Biochemist: The target is a SmpA / OmlA family protein from Bradyrhizobium erythrophlei: MVLACVPGNARATCGVTRASYAALQMLMAYSDVVKTLGCEGEHIFDRKDDPSMVSYEYMWDGAAPRSSVSLVFGNGKLMSMSQYNLD

The starting binder is a nanobody: QVQLVESGGGLVQTGDSLRLSCAASGRTFSYFAIGWFRQAPGKERELVAAISRFGDSTYYADFAKGRFTISRDNAKNMLYLRMSSLKPEDTAVYYCAAYRNFENPENEDNVYYWGQGTQVTVSS

Here is the predicted structure of the unmutated complex.
């Protein structure tokens, strides 16, 4: 119950682990990524340089201090993965 | 997704200090590295200073070293530039800018969002 009642977006507590990051696969849909990582990402940018492919960039905090994950989805599919400082 | 609004500009005299602020809207400010750029009349826009996402790394252009200090407060969605020992050549419009990352802060192609700018004028 308490875990389901974690206060809203201001205190997001999801931390991506190296293991959950390693489980990601290219071409996963965003919803499958959320299931794999265990929480929603923060939508930080839309790339519209190519009108035939609009892409969205999402970021997650990592479990380790000062760590993060950046994922880019093109046409709804995971197209790019990067991480900073994951354990 | 992020709007950046600069403030704190104005007319000051040579030798004065001034603090610029950049207020960010949206919850994603803490995911960006942030910088200050400036553009003087007739000149190309240039990087002044940049700060990493977590505030643990900073970069200063040569003209800013020793005179300017960049800082950020992620809890308040604020970026600051404290400018001291101001000179007439510091006269410019100052812009805050948000980047994906801190790798090449001078490269404007890496900027995702720009503010609209605040004018700083330094009289002799």
């Amino acid at each position: 119950m308490v875990l389901a009642c974690v206060p809203g977006n201001a205190r997001a507590t999801c931390g991506v682990t190296r293991a959950s990051y390693a489980a990601l696969q290219m071409l996963m849909a965003y919803s499958d990524v959320v299931k794999t990582l265990g929480c929603e990402g923060e939508h930080i940018f839309d790339r519209k340089d190519d009108p035939s492919m609009v892409s969205y960039e999402y970021m997650w905090d990592g479990a380790a201090p000062r760590s993060s994950v950046s994922l880019v989805f093109g046409n709804g599919k995971l197209m790019s993965m990067s991480q900073y400082n994951l354990d | 997704q992020v709007q950046l609004v600069e403030s704190g500009g104005g007319l000051v005299q040579t030798g004065d200090s001034l603090r610029l602020s950049c207020a960010a809207s949206g919850r994603t400010f803490s995911y960006f590295a942030i910088g200050w750029f400036r553009q003087a009349p007739g000149k190309e826009r240039e990087l002044v200073a940049a700060i990493s996402r977590f505030g643990d790394s900073t970069y200063y252009a040569d003209f800013a070293k020793g005179r300017f200090t960049i800082s950020r407060d992620n809890a308040k969605n604020m970026l600051y530039l404290r400018m001291s020992s101001l000179k007439p050549e510091d006269t410019a419009v100052y812009y805050c800018a948000a980047y994906r990352n801190f790798e090449n802060p001078e490269n404007e192609d890496n900027v995702y969002y720009w503010g609209q700018g605040t004018q700083v004028t330094v009289s002799s």

How does it sit?

Structural biologist: It lies against the target's strands and a loop. Numbering each chain sequentially, CDR1's Arg27 forms a salt bridge with target Glu42, while its Thr28, Tyr31 and Phe32 gather around target Ile44. In CDR2, Arg53 and Asp56 pair with target Asp61 and Arg66, respectively. In CDR3, Arg100 pairs with target Glu57, and Tyr112 and Tyr113 rest against target Phe45. These structures and every change in binding we discuss are predictions, not measurements.

Biochemist: What happens with F32L and N110P?

Structural biologist: This mutant outperforms the start in silico and becomes the template, the best design so far. Leu32 only grazes target Ile44, where phenylalanine packed, and Pro110 brushes target Arg47. Elsewhere, binder Phe54 gains packing against target Ser67 and Tyr84, and binder Arg27 against Glu42, though the salt bridge to target Arg66 goes. Proline may stiffen CDR3, but neither mutation is isolated.

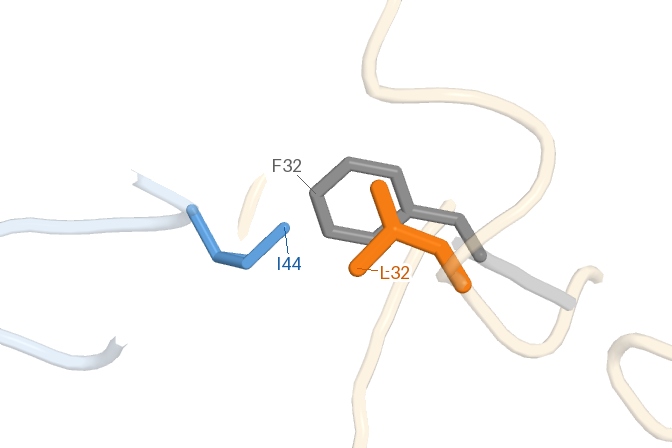
F32L beside target Ile44, with the old side chain gray, the new one orange and the target blue. The close-ups each come from a single predicted structure, whose polar contacts are dashed; the text counts only contacts that most of the models share.

Biochemist: And F54L with Y112L?

Structural biologist: It underperforms the template badly in silico, with no reliable pose. Binder Phe54 lay against target Arg66, Ser67 and Tyr84, while Tyr112 covered target Ile44 and Phe45 and hydrogen-bonded to Glu57. Leucine offers neither a flat ring nor a hydroxyl, so either loss could matter.

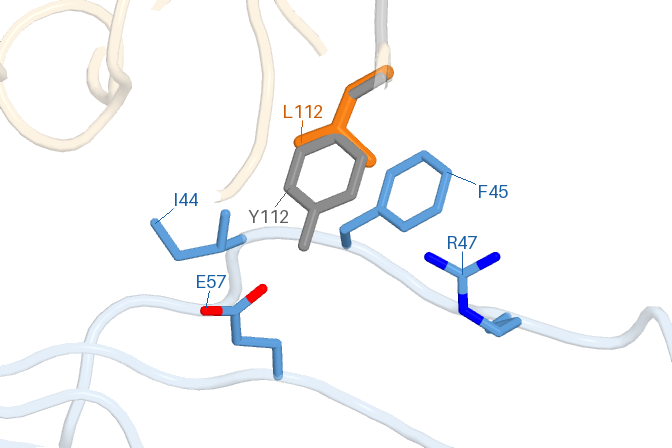
Y112L laid onto the earlier design's pose, with target Ile44, Phe45, Arg47 and Glu57.

Biochemist: What about S52D and Y112F?

Structural biologist: The pair underperforms by a wide margin in silico, and its placement is uncertain. Binder Ser52 had no steady contact. Phe112 keeps the ring but lacks the hydroxyl that bonded to target Glu57, a plausible cost, although the added charge at 52 could also contribute.

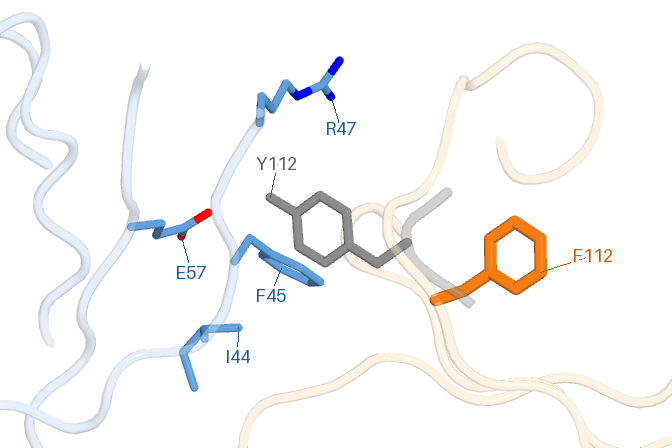
Y112F with target Ile44, Phe45, Arg47 and Glu57.

Biochemist: How do D56S and Y113E fare?

Structural biologist: In silico they underperform severely, leaving no dependable pose. Binder Asp56 hydrogen-bonded to target Tyr84, which serine may not reach. Binder Tyr113 bonded to the target's Ile44 backbone and leaned on Phe45, a hydrophobic surface that probably suits glutamate poorly.

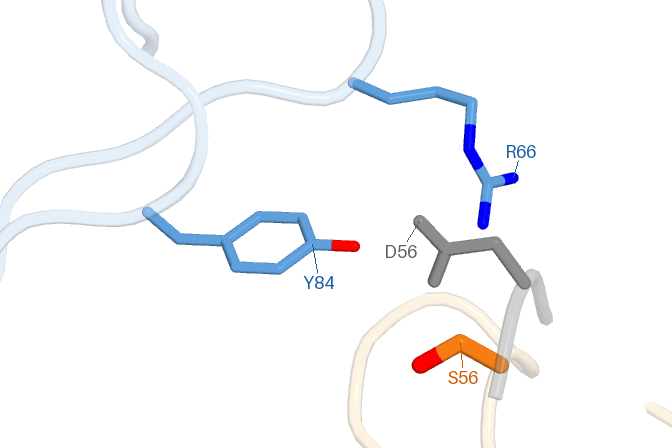
D56S with target Arg66 and Tyr84.

Biochemist: Take P110Y with Y112I.

Structural biologist: That mutant underperforms in silico and cannot be placed confidently. Binder Pro110 only skimmed target Arg47, but may have shaped its own loop. Isoleucine at 112 stays hydrophobic, yet its side chain cannot hydrogen-bond to target Glu57.

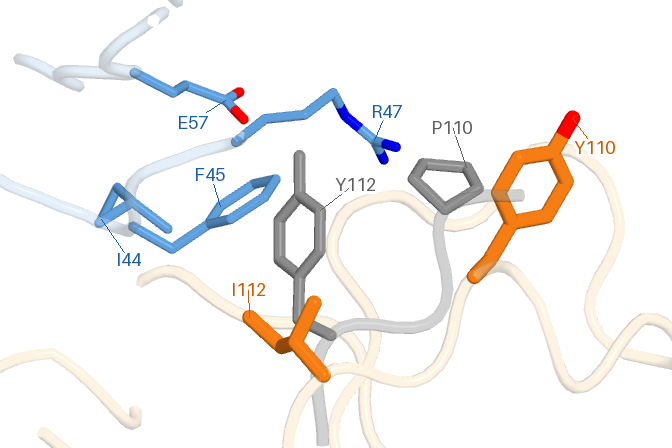
Y112I and P110Y with target Ile44, Phe45, Arg47 and Glu57.

Biochemist: What do R27L and R100Q do?

Structural biologist: They underperform heavily in silico, with the pose unresolved. These arginines formed salt bridges with target Glu42 and Glu57, and Arg100 also bonded to target Ser70 and Ser82. Neutral replacements presumably complement those acids less well.

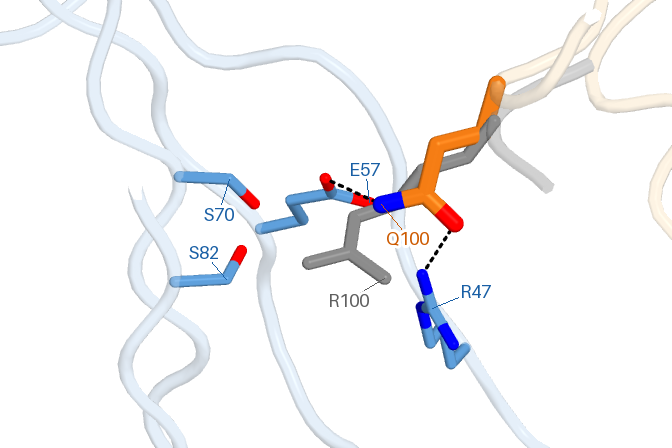
R100Q with target Arg47, Glu57, Ser70 and Ser82.

Biochemist: And Y31F together with Y113E?

Structural biologist: This one underperforms in silico, without a trustworthy pose. Binder Tyr31 sat against target Glu42, Ile44 and Met59. Phenylalanine preserves that ring, whereas Glu113 removes the one beside target Phe45. The latter is chemically more drastic, but their effects cannot be separated.

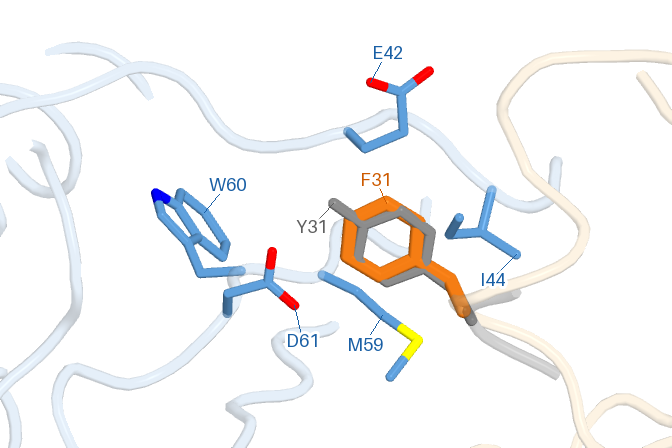
Y31F with target Glu42, Ile44, Met59, Trp60 and Asp61.

Biochemist: How about R53E and Y113L?

Structural biologist: They greatly underperform in silico, and no clear pose emerges. Binder Arg53 paired with target Asp61, so reversing its charge likely brings repulsion. Leu113 also lacks the hydroxyl for bonding to the target's Ile44 backbone.

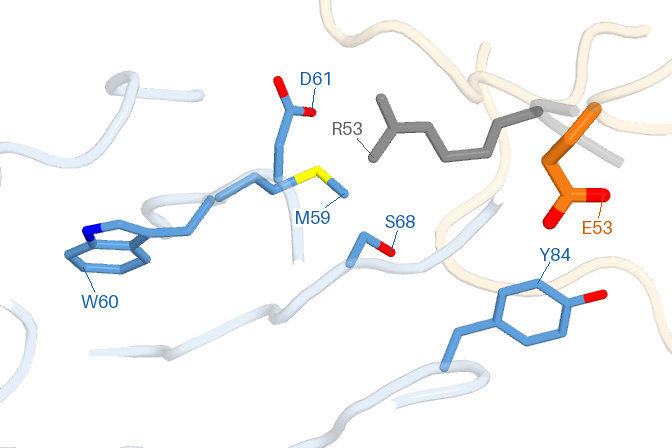
R53E with target Met59, Trp60, Asp61, Ser68 and Tyr84.

Biochemist: What comes of Y99R, N101F, E106S and D109G in CDR3?

Structural biologist: The mutant outperforms in silico and is the new template. None of the old residues touched the target steadily. Now Phe101 nestles against target Met59, Ser68 and Tyr84, while the other three still make no lasting contact, and binder Arg100 loses its bond to target Ser82. Burying a ring beside methionine and tyrosine is a reasonable explanation, though the gain belongs to the whole set.

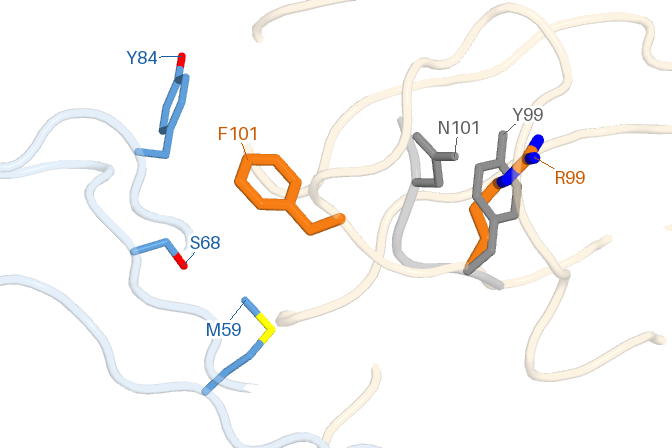
N101F and Y99R, the old binder laid onto the new pose, with target Met59, Ser68 and Tyr84.

Biochemist: Then R100G with F101M?

Structural biologist: In silico, it underperforms the template. Met101 still covers target Met59 and Ser68, trading Tyr84 for Val69 and Ser70. Gly100 gives up arginine's salt bridge to target Glu57 and hydrogen bond to Ser70. Both replacements are flexible in their own ways, which may add to the cost.

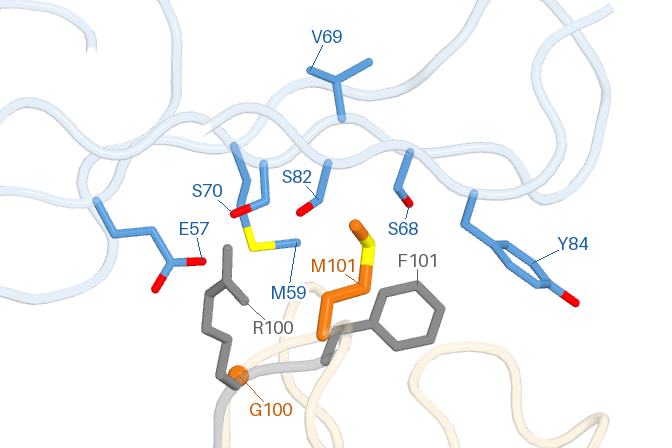
F101M and R100G with target residues including Glu57, Met59, Ser68, Ser70 and Tyr84.

Biochemist: What of Y31F, R100V, F102L and Y113T?

Structural biologist: Together they underperform sharply in silico, with no credible placement. Binder Phe102 had no steady contact, but Val100 cannot pair with target Glu57, Thr113 has no ring for target Phase45, and Phe31 lacks a hydroxyl. Several losses may be adding up.

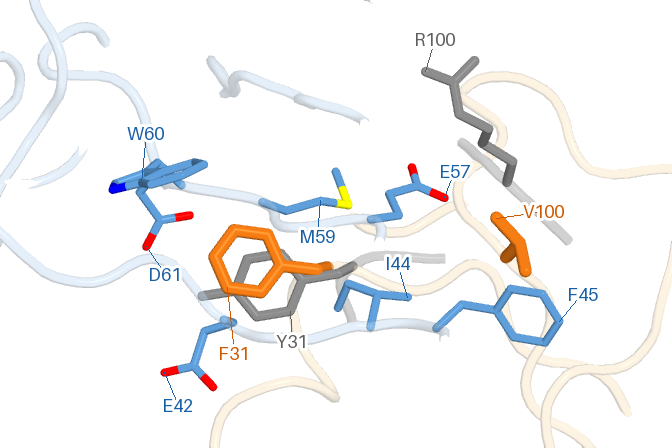
Y31F and R100V with target residues including Glu42, Ile44, Glu57 and Met59.

Biochemist: And R27S, Y31V, L32I and Y113F?

Structural biologist: This set underperforms by a long way in silico, its pose undetermined. Binder Arg27 and Leu32 only brushed the target in the template. The likelier costs are Tyr31's broad contact with target Glu42, Ile44 and Met59, which valine is small for, and Tyr113's bond to the target backbone.

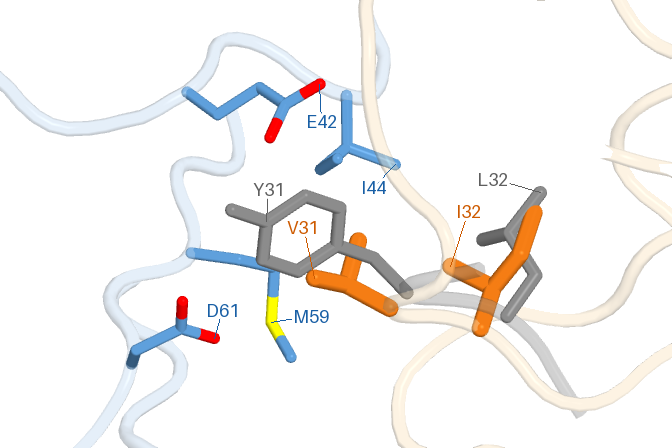
Y31V and L32I with target Glu42, Ile44, Met59 and Asp61.

Biochemist: How does D56L with R100H compare?

Structural biologist: It underperforms substantially in silico, though it keeps a pose. Leu56 lies against target Arg66 without aspartate's salt bridge or its bond to target Tyr84. His100 hydrogen-bonds to target Glu57, but arginine's salt bridge and bond to target Ser70 are gone. Contact alone seems a poor substitute for paired charges.

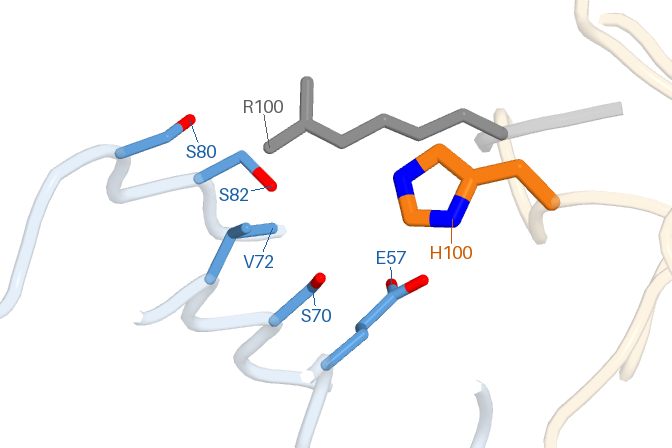
R100H with target Glu57, Ser70, Val72, Ser80 and Ser82.

Biochemist: Consider Y31D and Y112R.

Structural biologist: They underperform badly in silico and yield no convincing pose. Both tyrosines lay against target Ile44, with Tyr112 also against Phase45 and Glu57. Arginine could in principle pair with that glutamate, but two charged side chains probably fit this largely hydrophobic patch poorly.

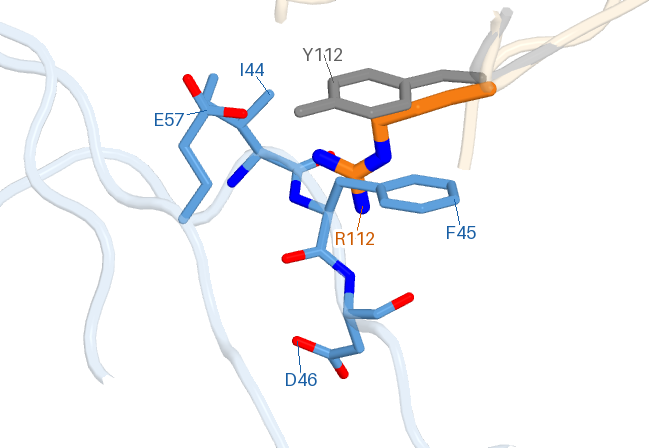
Y112R laid onto the earlier design's pose, with target Ile44, Phe45, Asp46 and Glu57.

Biochemist: What about L32F and I34M?

Structural biologist: This mutant outperforms in silico, and both mutations carry forward. The restored Phe32 packs against target Ile44, which leucine only grazed, while position 34 makes no steady target contact either way. Binder Arg53 gains packing with target Met59, but CDR2's Phe54 and Asp56 lose contacts with target Tyr84, and Arg100 loses packing with target Glu57. These mixed changes only partly explain the result.

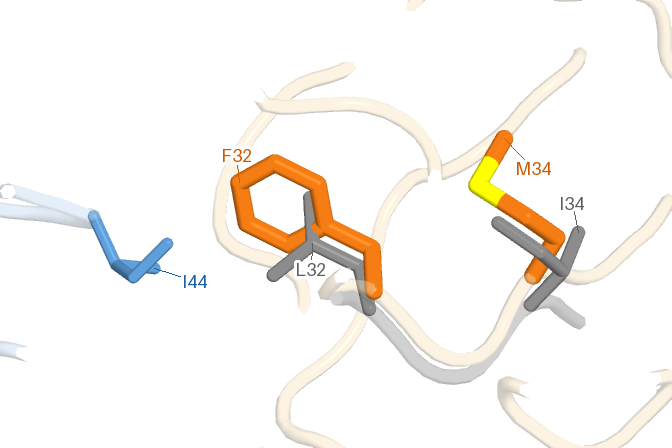
L32F and I34M with target Ile44.

Biochemist: And Y31R, R99F, R100A and N107D?

Structural biologist: In silico the combination underperforms severely, with no settled pose. Binder positions 99 and 107 had no lasting contacts. Ala100 removes a positive charge near target Arg47, but also the salt bridge to Glu57, and Arg31 brings a charge where a ring covered target Ile44 and Met59. Those costs may outweigh any relief.

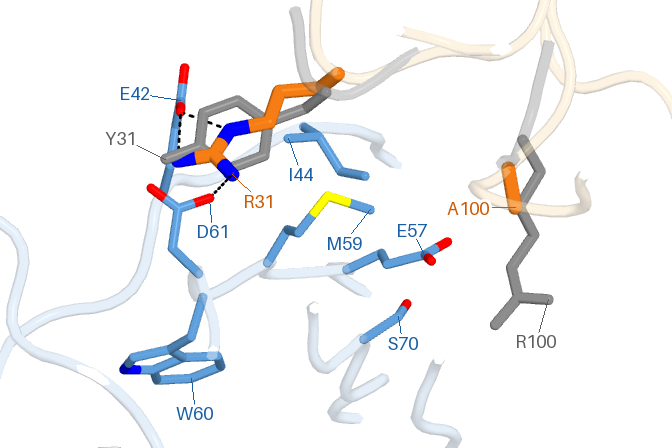
Y31R and R100A with target residues including Glu42, Ile44, Glu57, Met59 and Ser70.

Biochemist: What happens with F32Y and S52D?

Structural biologist: The pair outperforms the template in silico and is kept. Tyr32 still packs against target Ile44 and adds a hydrogen bond to its backbone, plausibly the source of the gain. Position 52 still has no steady contact. Binder Asp56 gains packing with target Arg66, while binder Thr28 and Arg53 lose theirs with Ile44 and Met59. Since S52D is tolerated here, Y112F looks the likelier cause of their earlier shortfall, although the templates differ.

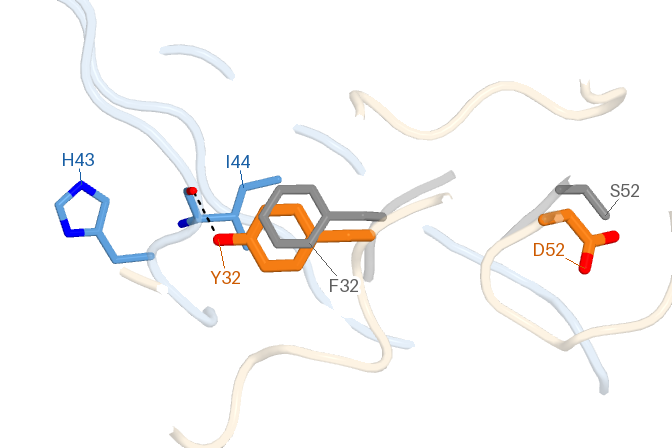
F32Y and S52D with target His43 and Ile44.

Biochemist: Which design is best overall?

Structural biologist: That one, which far outperforms the start in silico and has a confidently predicted interface. It carries F32Y, I34M, S52D, Y99R, N101F, E106S, D109G and N110P: QVQLVESGGGLVQTGDSLRLSCAASGRTFSYYAMGWFRQAPGKERELVAAIDRFGDSTYYADFAKGRFTISRDNAKNMLYLRMSSLKPEDTAVYYCAARRFFENPSNEGPVYYWGQGTQVTVSS

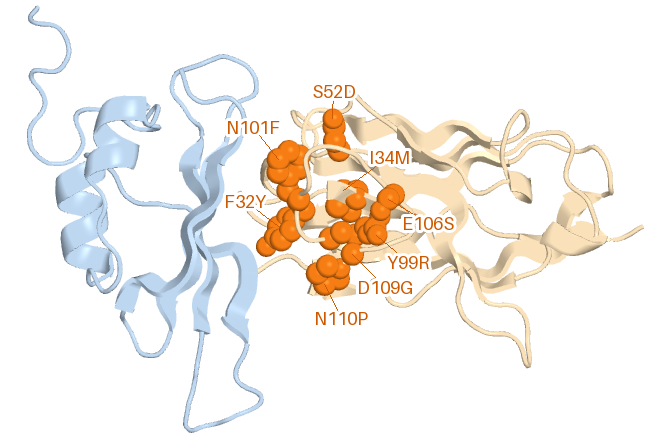
The whole final complex, target pale blue and binder pale orange, with side chains that differ from the start as orange spheres.

Biochemist: So what does this target want from a binder?

Structural biologist: The predictions favor aromatic rings across its strands, especially tyrosines that both pack and hydrogen-bond. Binder Tyr32 and Tyr113 bond to the target's Ile44 backbone, Tyr112 joins target Phe45 and Glu57, and Tyr31 covers target Ile44 and Met59 while bonding to Asp61. Binder Phe101 adds a ring against target Met59, Ser68 and Tyr84.

Around them, the predictions favor complementary charges: binder Arg27, Arg53 and Asp56 opposite target Glu42, Asp61 and Arg66. Binder Arg100 also seems worth keeping, since every mutant replacing it underperforms in silico, although it is not among the final design's main contacts.

They disfavor neutralizing or reversing those charges, and replacing the tyrosines at 31, 112 or 113, even with phenylalanine. Because the mutations always come in groups, each position's preference remains an inference.